The target is the gamma subunit of a bacterial NADH-dependent phenylglyoxylate dehydrogenase: MFQVRFHGRGGQGVVTAAELLSIAAFKEGKHAQAFPSFGSERMGAPVVSYCRIANTEIRSREPVSQPDALVIQDPTLIHSVDLFAGLNGQGYVLINSQQTFEELGIDDFAAEFPDNHFRDVGASEIARKHIGRPLPNAALLGSLAAMSGEVSIAAVEQAISQKFPGQVGAANIAAAREAYDVAVG

The starting design is an 89-residue minibinder: PPRKVKIELLREFLREKGIDATDKEVKDLARLLVDSGDMYFGVFIFTLALMELGLSEDDALDVLRKFLKEAMGVPDEEIEKYVENYKKQ

Modelled complex:
Amino acid sequence: MFQVRFHGRGGQGVVTAAELLSIAAFKEGKHAQAFPSFGSERMGAPVVSYCRIANTEIRSREPVSQPDALVIQDPTLIHSVDLFAGLNGQGYVLINSQQTFEELGIDDFAAEFPDNHFRDVGASEIARKHIGRPLPNAALLGSLAAMSGEVSIAAVEQAISQKFPGQVGAANIAAAREAYDVAVG
Amino acid sequence: PPRKVKIELLREFLREKGIDATDKEVKDLARLLVDSGDMYFGVFIFTLALMELGLSEDDALDVLRKFLKEAMGVPDEEIEKYVENYKKQ
């Protein structure tokens, strides 16, 4: 079981990010489920979504309280929400930010994790380059694929192509591929 | 209204703007909003996809307003919040 919790704000595609990851996992021949946290979505309000990935059928739709990976689509949440609650000590953390971990005030916490398990990426800037808008979810999934290896970048690209038609899909794929390539090094 | 009616409404709004989209194109576009779990994000992708079909930004936003109102039953004041947010980005 690999459990991902997505944190962001309304308008950042937090629910769509979880859905795309589940589609990518399905294309890898895995079982997956994606679902939002309950509550109403408002622009700028905190939003949480979840994705579970497994090699066997998934019967639970409970909130992900003990994630193996955290995807933080908005770094302003770091100081207002307990984002790291229940995080696996060997887990992954991916943050949409161009700031360093020291500038974000989390450098000591990040140092407790294995190498390459804590990463920031300017996903909004990569998205603006390819899509024309700072929609970070596709780029973040590219980075997550590189970091965790839970899904391939090809599966992420196929999930994006399935969800977004035409040139909108191609632009989101380009953003995901760039973020993936940066993370691989 | 039923999903079939929502799809036909979108087809008509596109035709009013001179776009004769295929059944697949109309269904794919409609799903971006109808099945969206994040309406603010859905509005961005829907509007960008409309512009890729050849609509100006103003015409795409006009189609967006009509679809949100008539197909999805969104109140006028909430529609304008989606449009204002789109323009800020």
């Amino acid at each position: 079981m690999f459990q991902v919790r997505f944190h962001g704000r309304g308008g950042q595609g937090v629910v769509t990010a979880a859905e795309l990851l589940s589609i990518a996992a399905f294309k890898e021949g895995k079982h997956a489920q994606a679902f939002p946290s309950f509550g109403s979505e408002r622009m700028g309000a905190p939003v949480v979504s979840y994705c579970r990935i497994a090699n066997t059928e998934i019967r639970s739709r409970e909130p992900v309280s003990q994630p193996d990976a955290l995807v933080i689509q908005d770094p302003t949440l770091i100081h207002s929400v307990d984002l790291f609650a229940g995080l696996n000590g060997q887990g992954y953390v991916l943050i949409n930010s161009q700031q360093t971990f020291e500038e974000l005030g989390i450098d000591d916490f990040a140092a407790e994790f294995p190498d390459n398990h804590f990463r920031d990426v300017g996903a909004s800037e990569i998205a603006r380059k390819h899509i024309g808008r700072p929609l970070p979810n596709a780029a973040l999934l590219g980075s997550l694929a590189a970091m965790s290896g839970e899904v391939s970048i090809a599966a992420v690209e196929q999930a994006i192509s399935q969800k977004f038609p035409g040139q909108v899909g191609a632009a989101n794929i380009a953003a995901a591929r760039e973020a993936y390539d940066v993370a691989v090094g | 209204p039923p999903r079939k009616v929502k799809i036909e409404l979108l087809r008509e709004f596109l035709r009013e703007k001179g776009i004769d989209a295929t059944d697949k194109e109309v269904k794919d576009l409609a799903r971006l909003l109808v099945d969206s779990g994040d309406m603010y994000f859905g509005v961005f992708i829907f509007t960008l996809a409309l512009m890729e079909l050849g609509l100006s930004e103003d015409d795409a936003l006009d189609v967006l307003r009509k679809f949100l109102k008539e197909a999805m039953g969104v109140p006028d004041e909430e529609i304008e919040k989606y449009v204002e947010n789109y323009k800020k980005q």

The site on the target combines a glycine-rich stretch, G10 to G13, with nearby T16 and N137 and the nonpolar side chains of L135, F164, P165 and V168. Target loops also contribute E41, R42, M43 and R133. The binder meets this surface mainly with its third helix, joined by the preceding loop, its second helix and its C-terminal end. All structures and outcomes here are computed rather than measured, so every effect on binding is a prediction.

Problem: Consider D38Y/F41Y. Is it predicted to raise, lower or preserve binding relative to the starting design?

Solution: It lowers predicted binding sharply. In the starting binder, loop residue D38 hydrogen-bonds to the backbone of target G11, while F41, on the third helix, rests against target G11, G13, T16, L135, N137 and F164. The candidate cannot be placed reliably on the target, so neither tyrosine can be singled out. The starting design remains the current lead.

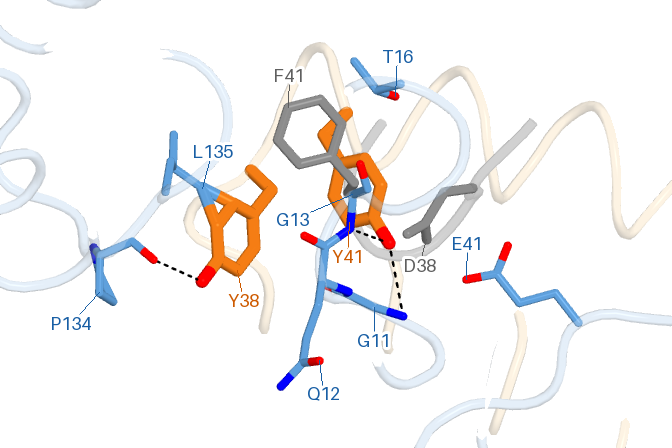
D38Y/F41Y is shown near target G11, G13, T16, E41 and L135, with old side chains gray, new ones orange and target residues blue. These views use one predicted model apiece and draw its polar contacts as dashes; a bond that most other predictions lack is treated as absent in the text.

Problem: Is the A49K candidate expected to bind worse than the current lead?

Solution: Yes, far worse. Binder A49, on the third helix, only grazes target V168, and with lysine there the modelled complex is uncertain. A long, charged side chain may be hard to accommodate beside that nonpolar valine.

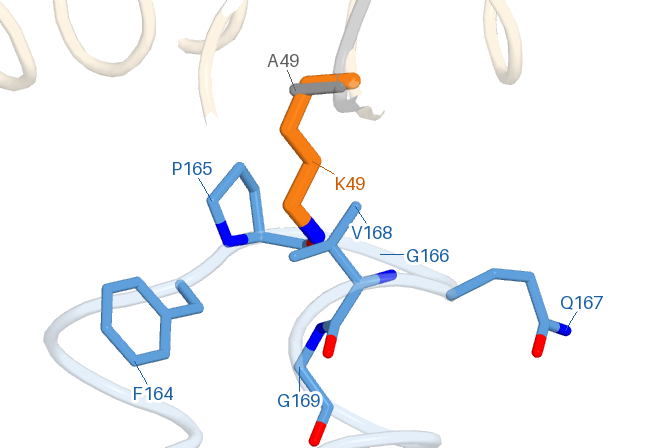
A49K is laid onto the earlier design's pose, beside target F164 through G169.

Problem: Should M39H/F41H be considered a predicted gain-of-binding candidate?

Solution: No, it is predicted to lose much of its binding. On the binder's third helix, M39 hydrogen-bonds to target E41 through its own backbone, whereas F41 lies against target L135 and F164. No dependable pose emerges with the histidines. A more polar ring may suit those neighbors poorly, though the two effects cannot be separated.

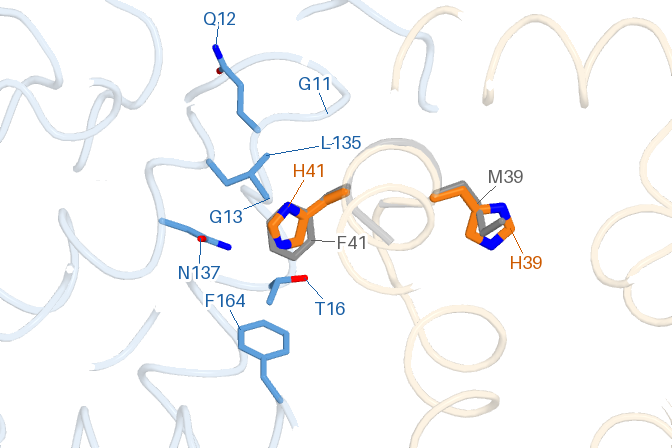
M39H/F41H is overlaid on the earlier pose, with target G11, T16, L135, N137 and F164.

Problem: In the models, is the F41N/E52H candidate going to bind the target worse?

Solution: Yes, much worse, and its position on the target is unclear. Asparagine removes the ring at binder position 41, while histidine replaces a glutamate, farther along the same helix, that touches target Q167 and V168. Lost aromatic packing is a plausible cause, but E52H may contribute.

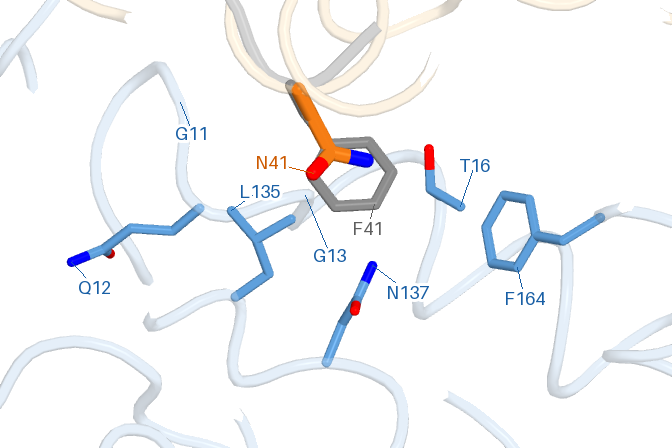
F41N is superimposed on the earlier pose, among target G11, T16, L135, N137 and F164.

Problem: Is Y86W a gain-of-affinity substitution?

Solution: Yes, predicted affinity improves. Binder Y86, on the fifth helix, lies against target R133 and hydrogen-bonds to it through both backbone and side chain. Tryptophan gives up the side-chain bond but keeps the rest, and its broader ring may offer arginine a better surface. Elsewhere, binder I45 gains contact with target L135, and binder F44 loses R133. This candidate becomes the current lead.

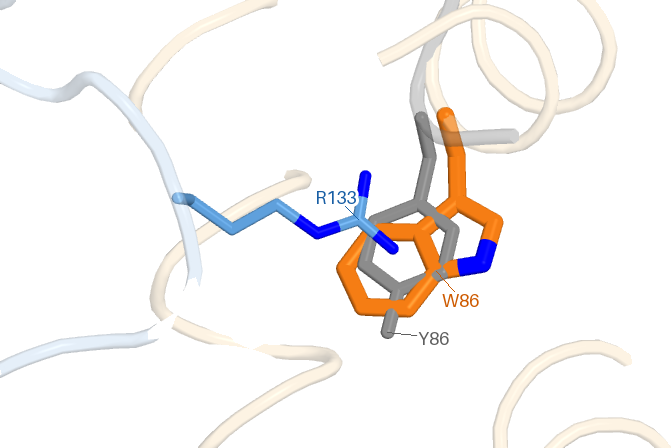
Y86W is shown beside target R133.

Problem: Good or bad for predicted binding: F41Y/E52S?

Solution: Good. Binder Y41 keeps the phenylalanine's contacts and adds a hydrogen bond to target N137. Binder E52 leans on target Q167, whereas serine only skims Q167 and V168. Binder D38 also stops pressing against the similarly charged target E41. The new bond is an attractive explanation, although serine may share the credit. Both substitutions join Y86W in the current lead.

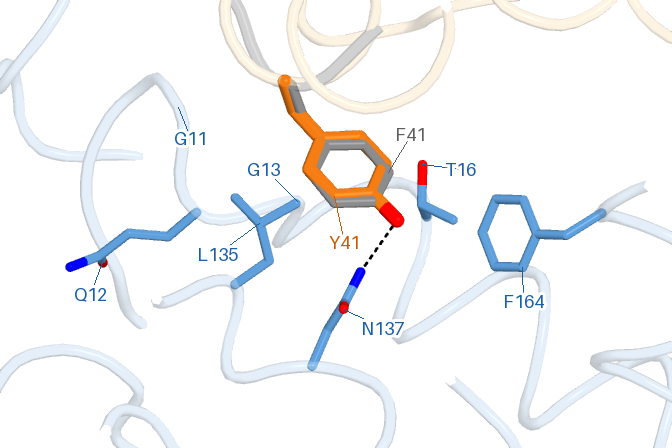
F41Y is shown among target G11, G13, T16, L135, N137 and F164.

Problem: Consider Y41F/A49G. Does it raise, lower or preserve modelled binding?

Solution: It lowers it greatly. Binder position 41 keeps its packing but loses the hydrogen bond to target N137, while binder G49, like alanine, hardly reaches target V168. The missing hydroxyl may matter, and glycine may also destabilize the third helix.

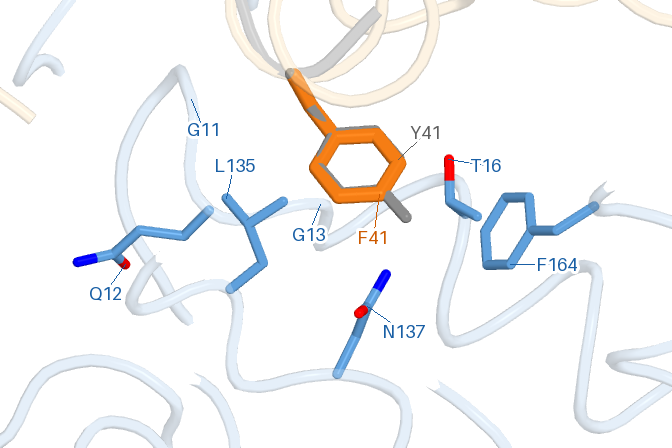
Y41F appears with target G11, T16, L135, N137 and F164.

Problem: Is the Y41V/Q89Y candidate worse at binding than the current lead?

Solution: Yes, it is predicted to be far worse. Binder V41 still touches target T16 and L135 but no longer reaches G11, G13, N137 or F164, and binder D38 loses its hold on target G10 and G11. At the binder's C-terminus, Y89 trades packing against target R133 for a backbone hydrogen bond to it and contact with M43. Binder Y40 also picks up target G11. These gains apparently cannot make up for the losses.

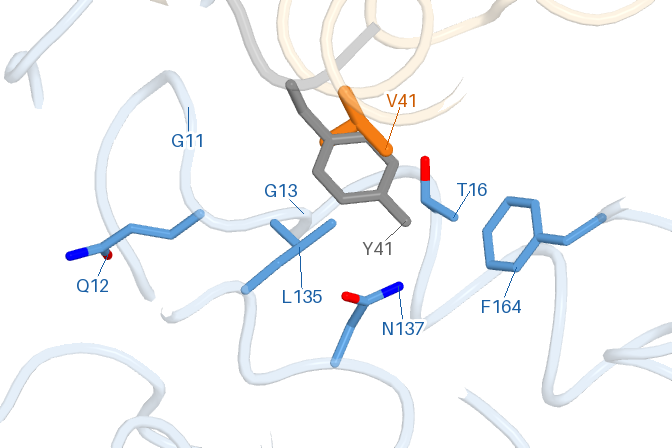
Y41V is drawn with target G11, G13, T16, L135, N137 and F164.

Problem: Should L32V be considered a gain-of-binding substitution?

Solution: No, its predicted effect is about neutral. Binder L32, on the second helix, touches target F164 and P165, and the shorter valine reaches only P165. This position's contact with F164 therefore seems dispensable. The current lead keeps leucine.

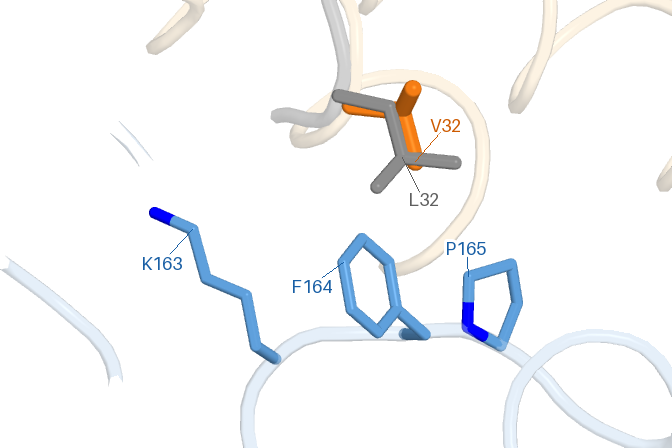
L32V is shown near target K163, F164 and P165.

Problem: Is the V34I/F44T candidate expected to bind the target worse?

Solution: No, better. On the binder's third helix, F44 contacts target L135, while the smaller threonine meets both L135 and R133. Binder position 34, on the second helix, has no consistent target contact before or after. Threonine may fit more easily beside the arginine, or isoleucine may help the binder's own packing. Both are carried into the current lead.

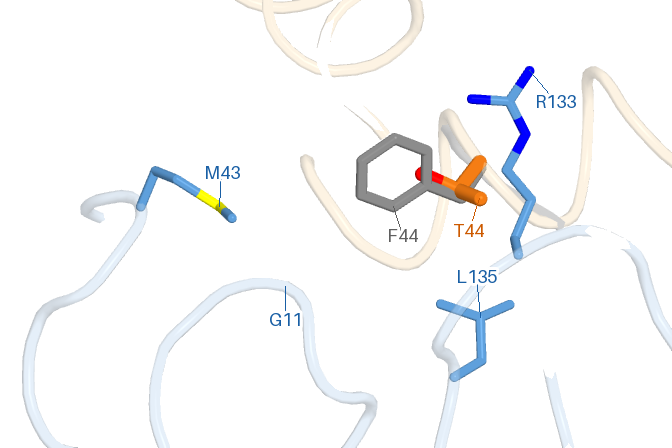
F44T appears with target G11, M43, R133 and L135.

Problem: Is Y40F a gain-of-affinity substitution?

Solution: No, computed affinity is essentially unchanged. Binder Y40, early in the third helix, rests on target R42 and M43. Phenylalanine keeps both contacts and adds target E41, suggesting that the hydroxyl contributes little here. The current lead retains tyrosine.

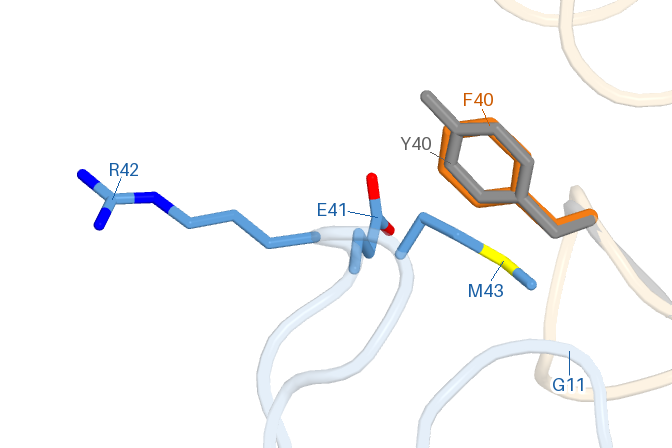
Y40F is shown beside target G11, E41, R42 and M43.

Problem: Good or bad for binding: D38Y/N85V?

Solution: Bad, with a large predicted loss. Binder D38 touches target G10 and hydrogen-bonds to the G11 backbone, whereas tyrosine contacts V15 instead. On the binder's fifth helix, valine retains little of N85's contact with target M43, though binder Y41 gains target F164. Both candidates containing D38Y fare badly, which suggests that a small hydrogen-bond acceptor suits the glycine-rich stretch, but neither tests it alone.

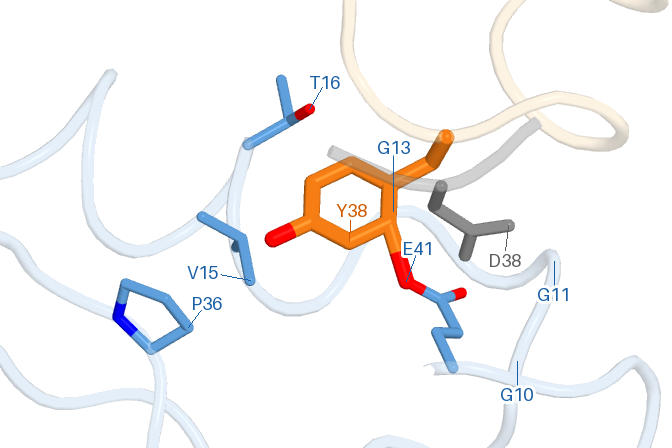
D38Y is drawn with target G10, G11, G13, V15, T16 and E41.

Problem: Consider L32I/I45Y. Does it raise, lower or preserve predicted binding?

Solution: It lowers it substantially. Binder I32 loses leucine's contacts with target F164 and P165. On the third helix, Y45 keeps isoleucine's contacts with target F164 and V168, adds L135 and hydrogen-bonds to N172. Nearby contacts shift: binder Y41 leaves target G11, and binder D38 gains a bond to the target G13 backbone but approaches the negatively charged target E41. The bulky tyrosine may displace the binder, or the loss at position 32 may outweigh the new bonds.

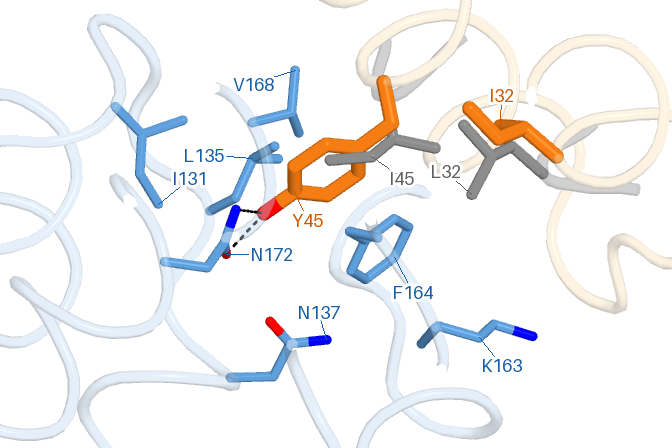
L32I/I45Y is shown with target L135, K163, F164, V168 and N172.

Problem: Is the Y40F/L48A candidate worse at binding than the current lead?

Solution: No, they are predicted to be comparable. Binder F40 preserves the contacts with target R42 and M43. Shortening L48 on the third helix leaves only a glancing touch on target R133 and V168. Binder Q89 loses R133 too, while binder A49 settles against V168. Since Y40F alone is neutral, the leucine appears to be optional. Neither substitution is kept.

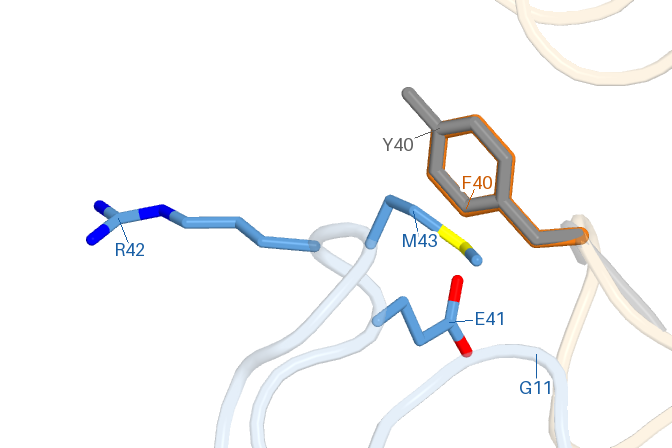
Y40F appears near target G11, E41, R42 and M43.

Problem: Should Y40E/T44E be considered a gain-of-binding candidate?

Solution: No, modelled binding stays about level. Binder E40 gives up target R42, keeps M43, reaches G10 and G11, and hydrogen-bonds to the backbone of target G44. Binder E44 stays against target L135 and forms a salt bridge with R133, which loses contact with binder Q89. The cost of removing water from the carboxylates may offset their new interactions. The current lead is unchanged.

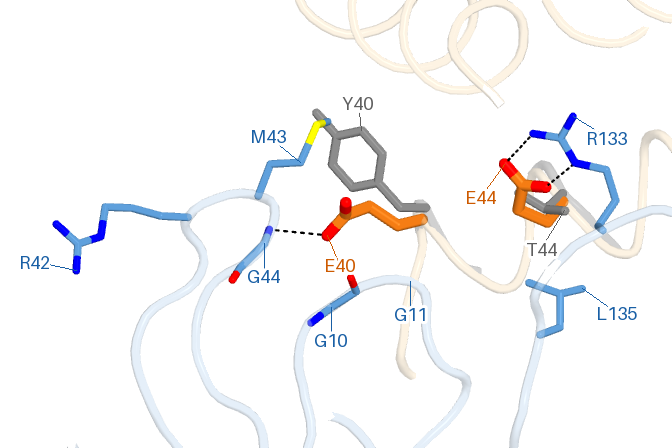
Y40E/T44E is shown with target G10, G11, R42, M43, G44, R133 and L135.

The best design overall carries V34I/F41Y/F44T/E52S/Y86W. Its interface is modelled with confidence, and it is predicted to bind far better than the start.

Its sequence is: PPRKVKIELLREFLREKGIDATDKEVKDLARLLIDSGDMYYGVTIFTLALMSLGLSEDDALDVLRKFLKEAMGVPDEEIEKYVENWKKQ

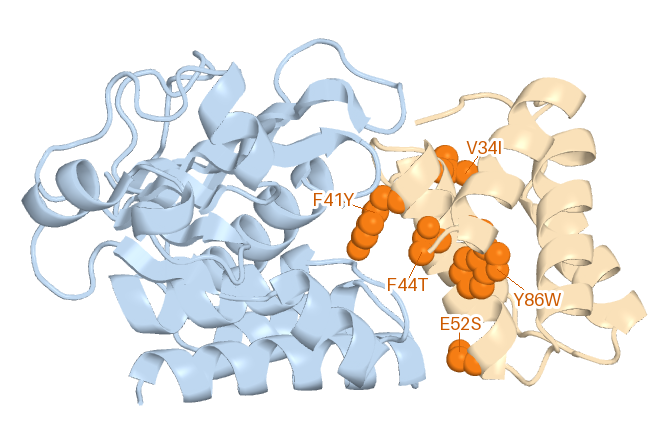
The whole final complex shows the target in pale blue and the binder in pale orange, with side chains that differ from the start as orange spheres.

Against this target, the predictions favor a binder with tyrosine at position 41, its ring against the target's glycine-rich stretch, T16 and L135, and its hydroxyl available to N137. They also favor aspartate at 38, bonded to the target G11 backbone, and tryptophan at 86 against target R133. Only the tryptophan's benefit is shown in isolation. Moderately sized aliphatic side chains, leucine or valine at 32 and isoleucine at 45, cover the target's F164, P165 and V168 patch. Threonine at 44, introduced with I34, and serine at 52, introduced with Y41, both belong to favorable pairs.

There is more freedom at binder position 40, which accepts phenylalanine, or glutamate alongside E44, and at 48, which accepts alanine alongside F40. The predictions argue against lysine at 49 and, from paired substitutions only, against small or more polar replacements for the ring at 41, tyrosine at 38 or 45, isoleucine at 32 and glycine at 49.